This site asks a binder to handle exposed hydrophobic side chains and charge at the same time. The target, an RteC domain-containing protein, presents helical leucine and valine residues close to lysines, alongside loops whose backbone offers hydrogen bonds. Covering the greasy parts means finding partners for the polar groups buried with them.

Target sequence: MELLNLKIQYPSQFQNRINSLPPSPLYLTDNTNLVEIMELISGLFLSQRVVTHAGTKSPLTEIGRAFEHLFNIKLGDVHKKHESVIKRKPSKVTEFLDILRKAIAEESKKKGYL

Starting antibody Fv: VH: QVQLVQSGAEVKKPGSSVKVSCKASGGKFKDDIFSWVRQAPGQGLEWMGSIYPFDDEINYAQKFQGRVTITADESTSTAYMELSSLRSEDTAVYYCARGPNNYLRHWGQGTLVTVSS VL: DIQMTQSPSSVSASVGDRVTITCRASQGIGNYLNWYQQKPGKAPKLLIYAARRLQSGVPSRFSGSGSGTDFTLTISSLQPEDFATYYCQQWDDGITFGQGTKVEIK

Predicted complex (target, then binder):
Amino acid sequence: MELLNLKIQYPSQFQNRINSLPPSPLYLTDNTNLVEIMELISGLFLSQRVVTHAGTKSPLTEIGRAFEHLFNIKLGDVHKKHESVIKRKPSKVTEFLDILRKAIAEESKKKGYL
Amino acid sequence: QVQLVQSGAEVKKPGSSVKVSCKASGGKFKDDIFSWVRQAPGQGLEWMGSIYPFDDEINYAQKFQGRVTITADESTSTAYMELSSLRSEDTAVYYCARGPNNYLRHWGQGTLVTVSS
Amino acid sequence: DIQMTQSPSSVSASVGDRVTITCRASQGIGNYLNWYQQKPGKAPKLLIYAARRLQSGVPSRFSGSGSGTDFTLTISSLQPEDFATYYCQQWDDGITFGQGTKVEIK
Repeated sequence: MELLNLKIQYPSQFQNRINSLPPSPLYLTDNTNLVEIMELISGLFLSQRVVTHAGTKSPLTEIGRAFEHLFNIKLGDVHKKHESVIKRKPSKVTEFLDILRKAIAEESKKKGYL
Repeated sequence: QVQLVQSGAEVKKPGSSVKVSCKASGGKFKDDIFSWVRQAPGQGLEWMGSIYPFDDEINYAQKFQGRVTITADESTSTAYMELSSLRSEDTAVYYCARGPNNYLRHWGQGTLVTVSS
Repeated sequence: DIQMTQSPSSVSASVGDRVTITCRASQGIGNYLNWYQQKPGKAPKLLIYAARRLQSGVPSRFSGSGSGTDFTLTISSLQPEDFATYYCQQWDDGITFGQGTKVEIK
């Protein structure tokens, strides 16, 4: 009774699903830096489209932990990095996101859909 | 293309401080993590600390906490490590290294610091 | 701090030999382990990152394996330029190097 009640009342303390997963097979190239990954995390956070199991907007830290697991990286202080992403000059603030957008658009053109 | 050039060898007395510089060229200085690793004569590698100039996040090895100060100057693309209260056992080659994440991909040539009375 | 223990401390080998170096972490570190080569008077050189990923420009005779606490660097057929000292390095919590393994000519 008490252990089951603790799991119901405090699910995050008993269901740390990311830490229990096997290591991801995905890695970044040695040329991919943390600021590029942080642009993705910041964009997902600001989009408000990422939610927790309870359906509430995900904290930045939970998105960060998911990316650390996915790519086998260490981000450190994600709040500090998020602020540093936002503070960049307009030509740089979405630099990696623009690379990704261009890559998709170029593949679409190559295949004749554009 | 990526290069790290460190300041020259130094001879210091016990109790003094040393500040080693690491001038970076190539790549984006602010986007790389800079790490300081030392090696005493005939010994292995010992990490001292790292700085990420992008957000100035600094991590020190516990052994050096309170004696080491790591900084970075984006305007000159130079990282610095200062070690205070020097002892004879601090005699070592001090390396800077950089990488886009936790991999120490590029290394400087090393700076010999000799501490003798 | 996470302690990294390398084995053996040294190995004498001939050109063409298969060399295996092990590295054990004092706690689980996932895949957060790198391997470096260092020749006398030179800075270390990254060989393997994230336990098994070969750095660009490193010959395919080098390979890494393992996860958690036990890791292995293998040189499948030793070449004259491979006589050096090899270090493992964890980056799960801070950075810690193993004590090194010297590979020397027999």

Every structure and binding verdict here is a prediction from a modelled interface, not a measurement. Numbering is sequential along each chain. Binder residues carry VH or VL, and all others belong to the target. The baseline is the best design so far, initially the starting Fv.

## Mutant 1: VH 102, VL 49

The model says VH Asn102→Asp / VL Tyr49→Phe greatly weakens the interface. VH Asn102 only grazes target Lys74, and VL Tyr49 only grazes Leu28 and Asp30. The mutant has no reliable pose, and those faint contacts don't explain so large a loss.

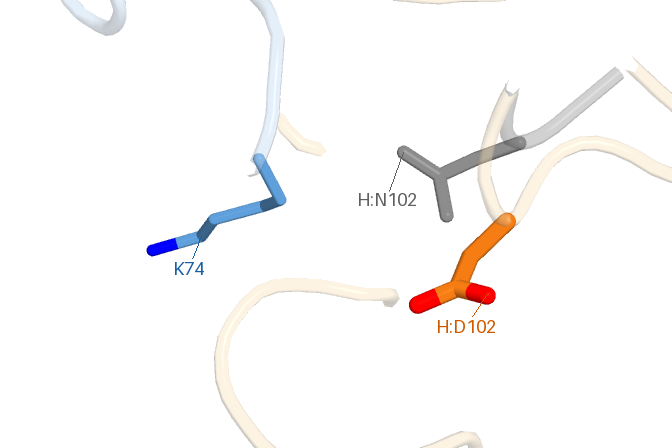
VH Asn102→Asp near Lys74, with the old side chain gray, the new one orange and the target blue. Each close-up shows one of several predicted models, with close polar atoms joined by dashes; some don't hold up in repeat predictions, and the text doesn't count them.

## Mutant 2: VH 31 and 52

For VH Asp31→Gln / VH Tyr52→Gly, predicted affinity goes down. In the baseline, VH Asp31 rests against target Asn33 and Val35, while VH Tyr52 lies on Leu34 and Lys81 and hydrogen-bonds to the Val35 backbone. The mutant cannot be placed confidently, but glycine has no side chain to do either tyrosine job, a plausible cause.

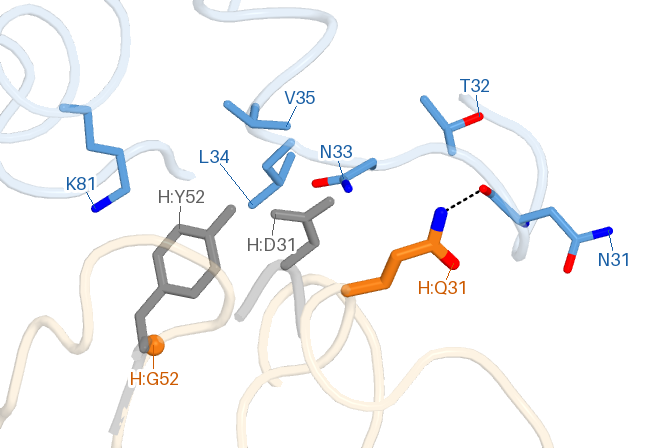
VH Asp31→Gln / VH Tyr52→Gly beside target Asn33, Leu34, Val35 and Lys81.

## Mutant 3: VH 52 and 101

VH Tyr52→Asp / VH Asn101→Ser yields a binder expected to grip far less firmly than the baseline. It removes the same ring, plus the amide that bonds to the backbone of target Thr32. No trustworthy pose emerges. Aspartate might suit Lys81 electrostatically, but is probably too short and polar to cover Leu34.

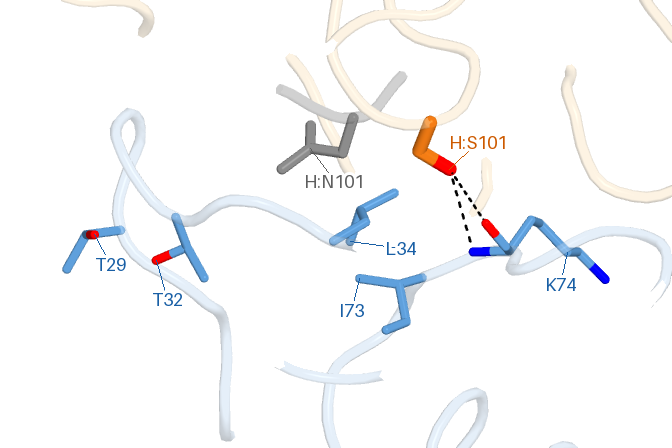
VH Asn101→Ser among target Thr32, Leu34, Ile73 and Lys74.

## Mutant 4: VH 33 and 55, VL 32

On this prediction, VH Ile33→Thr / VH Asp55→Asn / VL Tyr32→Gln would make binding weaker. VH Ile33 hardly reaches target Leu34, but VH Asp55 forms a salt bridge with Lys81 and VL Tyr32 sits against Asn72 and Lys74. Losing either the charge or the ring could hurt, though the new geometry is uncertain. The starting Fv remains the baseline.

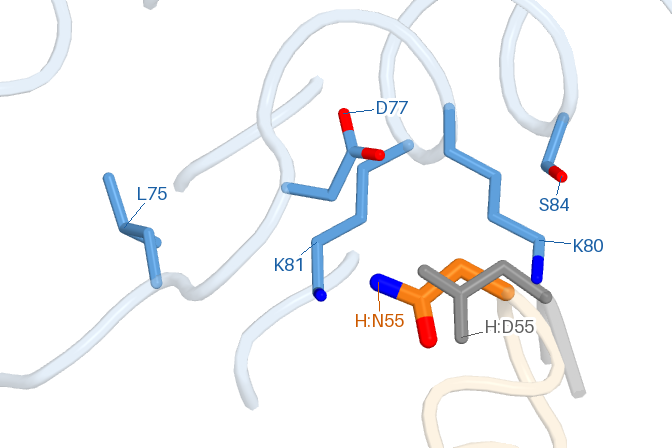
VH Asp55→Asn laid onto the earlier design's pose, near target Lys80 and Lys81.

## Mutant 5: VH 31, VL 31

The model says VH Asp31→His / VL Asn31→Ala strengthens the interface. VH His31 keeps the packing against target Asn33 and Val35 and adds a hydrogen bond to Asn33. VL Ala31 trades a hydrogen bond to Tyr27 for nonpolar contact with Pro23.

Elsewhere, VH Asn101 and VL Tyr32 gain bonds to the backbones of Lys74 and Glu68, respectively, while some packing against Lys81 goes. Either substitution could be responsible, and both enter the baseline.

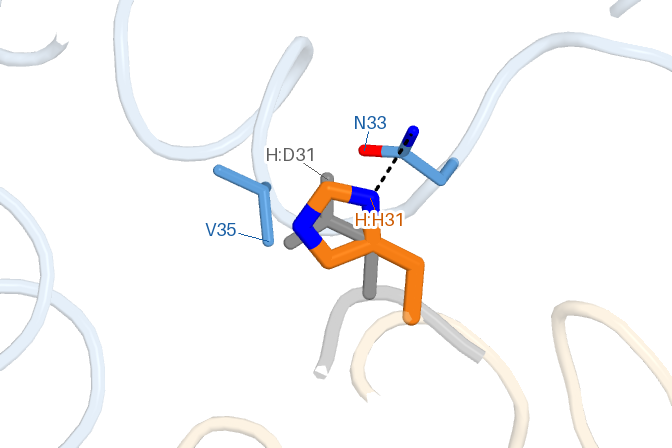
VH Asp31→His beside target Asn33 and Val35.

## Mutant 6: VH 52 and 54

With VH Tyr52→Ile / VH Phe54→His, computed affinity drops sharply. The baseline tyrosine covers target Leu34 and Lys81, and the phenylalanine covers Val35, Ser84, Val85 and Arg88. There is no dependable mutant pose, but a shorter, branched side chain and a more polar ring may fit this surface poorly.

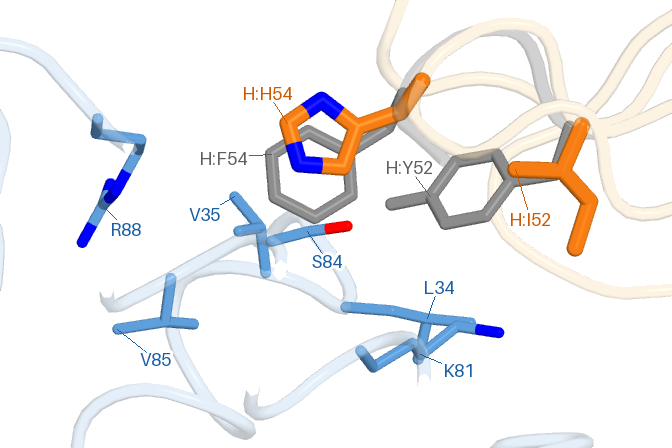
VH Tyr52→Ile / VH Phe54→His near target Leu34, Val35, Lys81 and Val85.

## Mutant 7: VH 57 and 101

VH Glu57→Tyr / VH Asn101→Tyr gives a much looser predicted grip than the baseline. VH Glu57 pairs with target Lys81 and bonds to the Asp77 backbone, while VH Asn101 nestles against Leu34 and Lys74. The model settles on no convincing pose, so lost charge at one position and crowding at the other are only suspects.

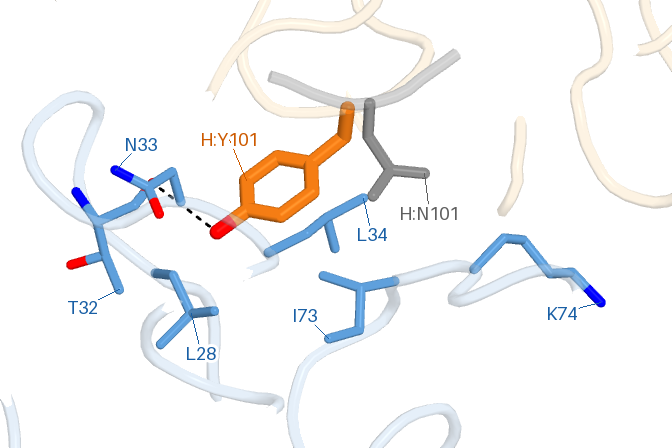
VH Asn101→Tyr among target Thr32, Leu34, Ile73 and Lys74.

## Mutant 8: VH 52, VL 32

On this prediction, VH Tyr52→Leu / VL Tyr32→His would weaken binding. Leucine loses target Leu34 and only brushes Lys81, suggesting that hydrophobicity alone is insufficient. Histidine keeps Lys74 but gives up packing against Asn72 and Ile73, along with hydrogen bonds to the Glu68 and Ile73 backbones. Both replacements seem to lack tyrosine's reach.

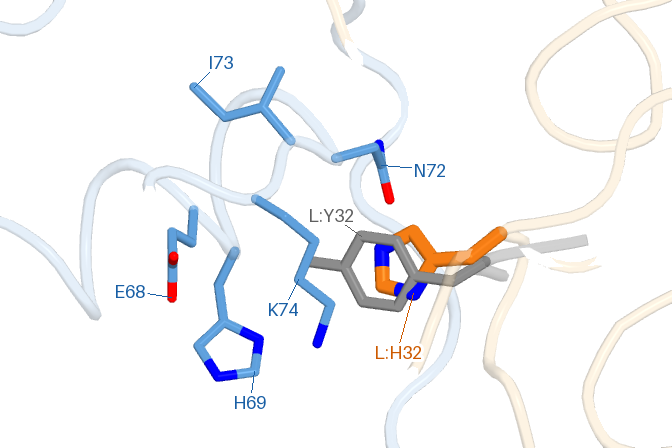
VL Tyr32→His near target Glu68, Asn72, Ile73 and Lys74.

## Mutant 9: VH 55 and 105, VL 31

The model says VH Asp55→Glu / VH Arg105→Lys / VL Ala31→Pro weakens the interface. The salt bridges to target Lys81 and Asp30 survive. However, VH Glu55 lacks the earlier backbone hydrogen bond to Lys80, VL Pro31 leaves Pro23, and bonds to Asn33, Asp77 and Glu68 disappear elsewhere. Conserving charge does not guarantee the surrounding geometry.

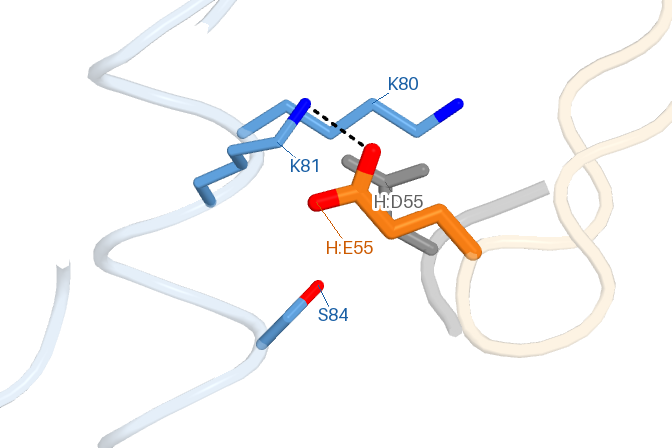
VH Asp55→Glu beside target Lys80, Lys81 and Ser84.

## Mutant 10: VH 52 and 54, VL 91

For VH Tyr52→Glu / VH Phe54→Leu / VL Trp91→Ile, predicted affinity falls. Glutamate gains a salt bridge to target Lys81 but abandons Leu34. Leucine keeps Val35 and Ser84 while losing Val85 and Arg88, and isoleucine scarcely meets Lys74, where tryptophan covered both it and Ile73. The added ion pair apparently cannot repay the lost packing.

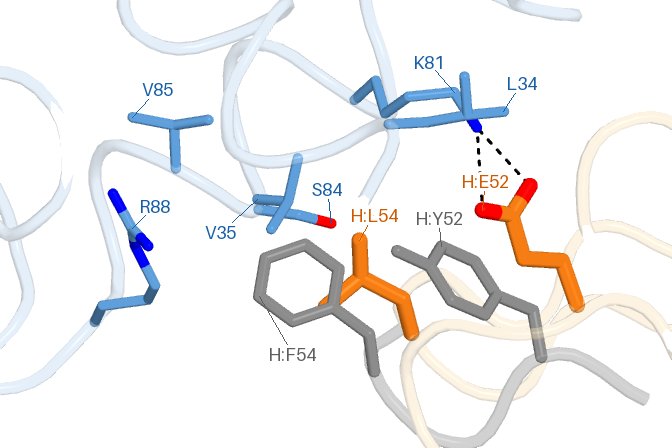
VH Tyr52→Glu / VH Phe54→Leu near target Leu34, Val35, Lys81 and Ser84.

## Mutant 11: VL 53 and 91

VL Arg53→Lys / VL Trp91→Phe yields a binder predicted to grip more firmly than the baseline, still mutant 5. Lysine stays against target Tyr27 but drops a bond to the Leu28 backbone. Phenylalanine keeps Ile73 and Lys74, so a smaller aromatic appears sufficient.

The benefit may be indirect: VH Tyr52 regains its bond to the Val35 backbone and VH Asp55 its packing against Lys81, although other hydrogen bonds go, including that from VH His31 to Asn33. Both substitutions carry forward.

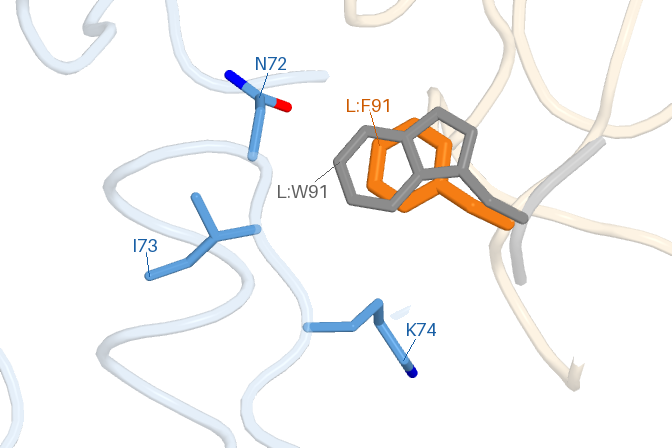
VL Trp91→Phe beside target Asn72, Ile73 and Lys74.

## Mutant 12: VH 57 and 100

As modelled, VH Glu57→Asp / VH Pro100→Trp would make binding weaker. Aspartate preserves the polar links to target Asp77 and Lys81. Tryptophan reaches Leu28 and Ile73 but loses proline's backbone-to-backbone hydrogen bond with Leu34. VH Tyr52, VH Phe54 and VH Asp55 also shed contacts, as though the added bulk or the shorter acid shifts their loop.

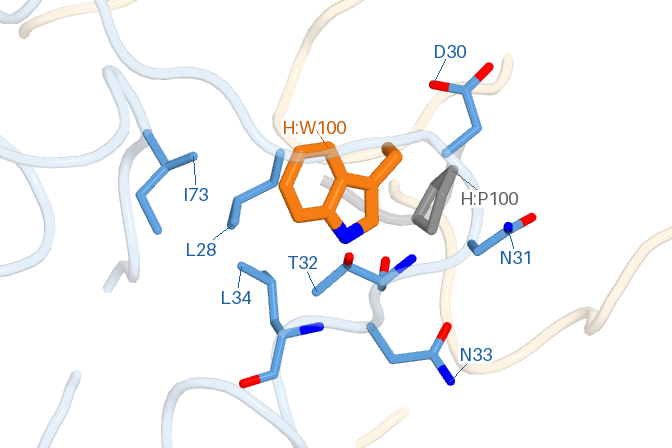
VH Pro100→Trp among target Leu28, Asn33, Leu34 and Ile73.

## Mutant 13: VH 101, 103 and 105

The model says VH Asn101→Ser / VH Tyr103→Gln / VH Arg105→Leu strengthens the interface. Locally, it gives up bonds to the target Thr32 and Asn72 backbones and a salt bridge to Asp30, though serine still touches Leu34 and leucine Asp30.

The light chain appears to compensate: VL Tyr49 now bonds to the Asn72 backbone, and VL Lys53 pairs with Asp30. All three substitutions join the baseline. Serine's presence here also points toward the lost VH Tyr52 as mutant 3's problem.

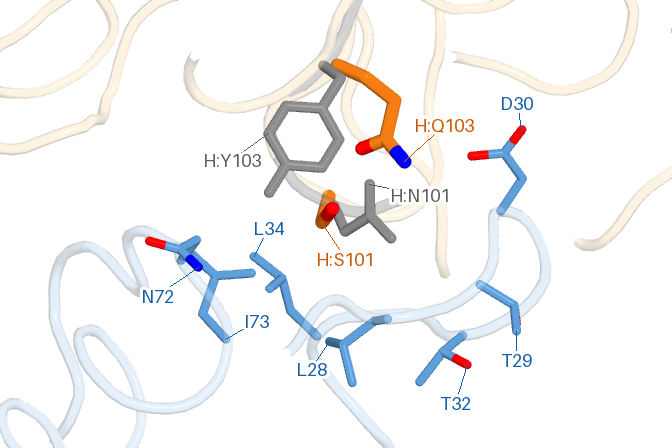
VH Asn101→Ser / VH Tyr103→Gln near target Asp30, Thr32, Leu34 and Asn72.

## Mutant 14: VL 32 and 50

With VL Tyr32→Thr / VL Ala50→Met, predicted affinity falls steeply. Methionine meets the same partners as alanine, target Tyr27 and Asn72. Threonine only skims Lys74, losing tyrosine's packing along Asn72 to Lys74 and its bond to the Glu68 backbone. VL Tyr49 also lets go of Tyr27 and Asn72. The missing ring is a likely cause, though methionine's bulk may contribute.

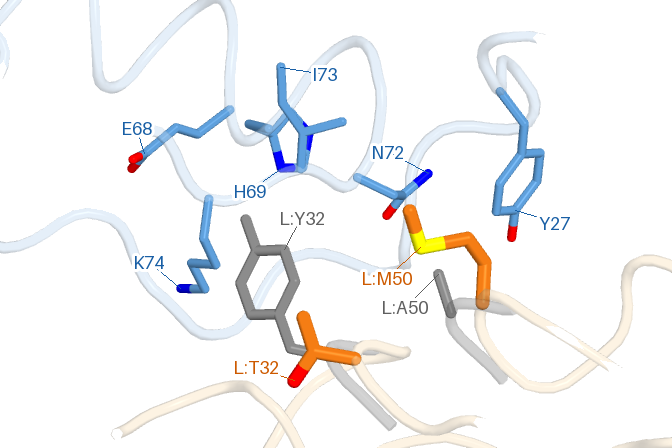
VL Tyr32→Thr / VL Ala50→Met near target Tyr27, Glu68, Asn72 and Lys74.

## Mutant 15: VH 31 and 54

VH His31→Trp / VH Phe54→Gln yields a binder expected to hold about as firmly as the baseline. Tryptophan adds contact with target Glu36 and bonds to Asn33 through its own backbone, while glutamine retains Val35 but loses Ser84 and Val85. Gains and losses may cancel, and neither substitution is kept.

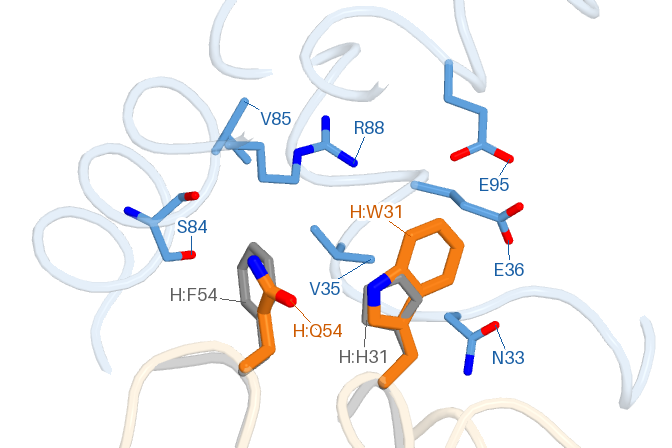
VH His31→Trp / VH Phe54→Gln near target Asn33, Val35, Glu36 and Val85.

## Mutant 16: VH 101, VL 49

On this prediction, VH Ser101→Thr / VL Tyr49→His would leave binding about the same. Threonine adds target Asn33 and Ile73 to the Leu34 contact. That may offset histidine's fainter contact with Tyr27, its missing bond to the Asn72 backbone and the loss of the VL Lys53 salt bridge. The baseline stands.

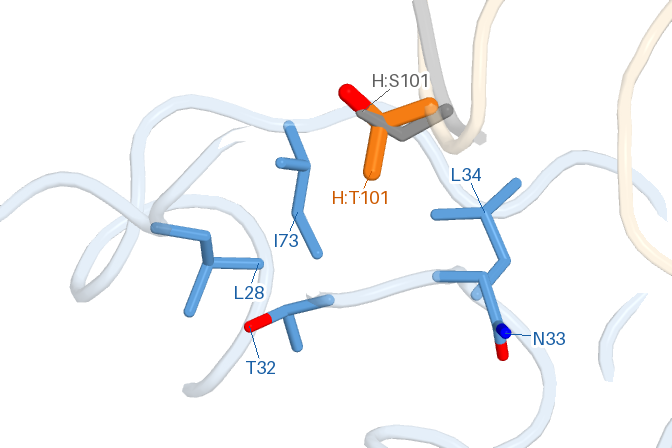
VH Ser101→Thr among target Asn33, Leu34 and Ile73.

## What the predictions favor

The best design is mutant 13, predicted to bind far better than the start. It carries VH Asp31→His / VH Asn101→Ser / VH Tyr103→Gln / VH Arg105→Leu and VL Asn31→Ala / VL Arg53→Lys / VL Trp91→Phe.

Final sequence: VH: QVQLVQSGAEVKKPGSSVKVSCKASGGKFKHDIFSWVRQAPGQGLEWMGSIYPFDDEINYAQKFQGRVTITADESTSTAYMELSSLRSEDTAVYYCARGPSNQLLHWGQGTLVTVSS VL: DIQMTQSPSSVSASVGDRVTITCRASQGIGAYLNWYQQKPGKAPKLLIYAARKLQSGVPSRFSGSGSGTDFTLTISSLQPEDFATYYCQQFDDGITFGQGTKVEIK

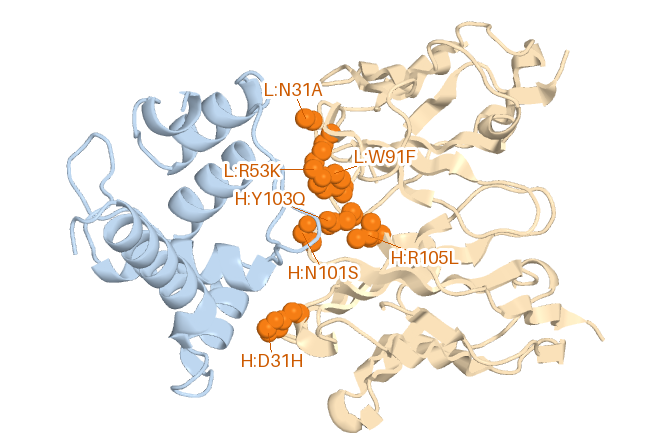
The final complex, with the target pale blue, the binder pale orange and side chains that differ from the start as orange spheres.

The predictions favor tyrosines that both pack and hydrogen-bond to target backbone: VH Tyr52 over Leu34 and Lys81, and VL Tyr32 along Asn72 to Lys74. Every mutant replacing either fares worse, although none changes it alone. They also favor matched charges, with VH Asp55 and VH Glu57 facing Lys81, VL Asp92 facing Lys74, VL Lys53 facing Asp30 and VH Lys28 facing Glu95.

Near target Leu34, the preferred arrangement is VH Pro100, with its backbone hydrogen bond, followed by a small residue. Phenylalanine suffices at VL 91, and suits the valines opposite VH 54, though glutamine is tolerated there alongside VH Trp31. On this evidence, avoid shortening the key tyrosines, crowding VH 100 and 101, or neutralizing the acids around Lys81.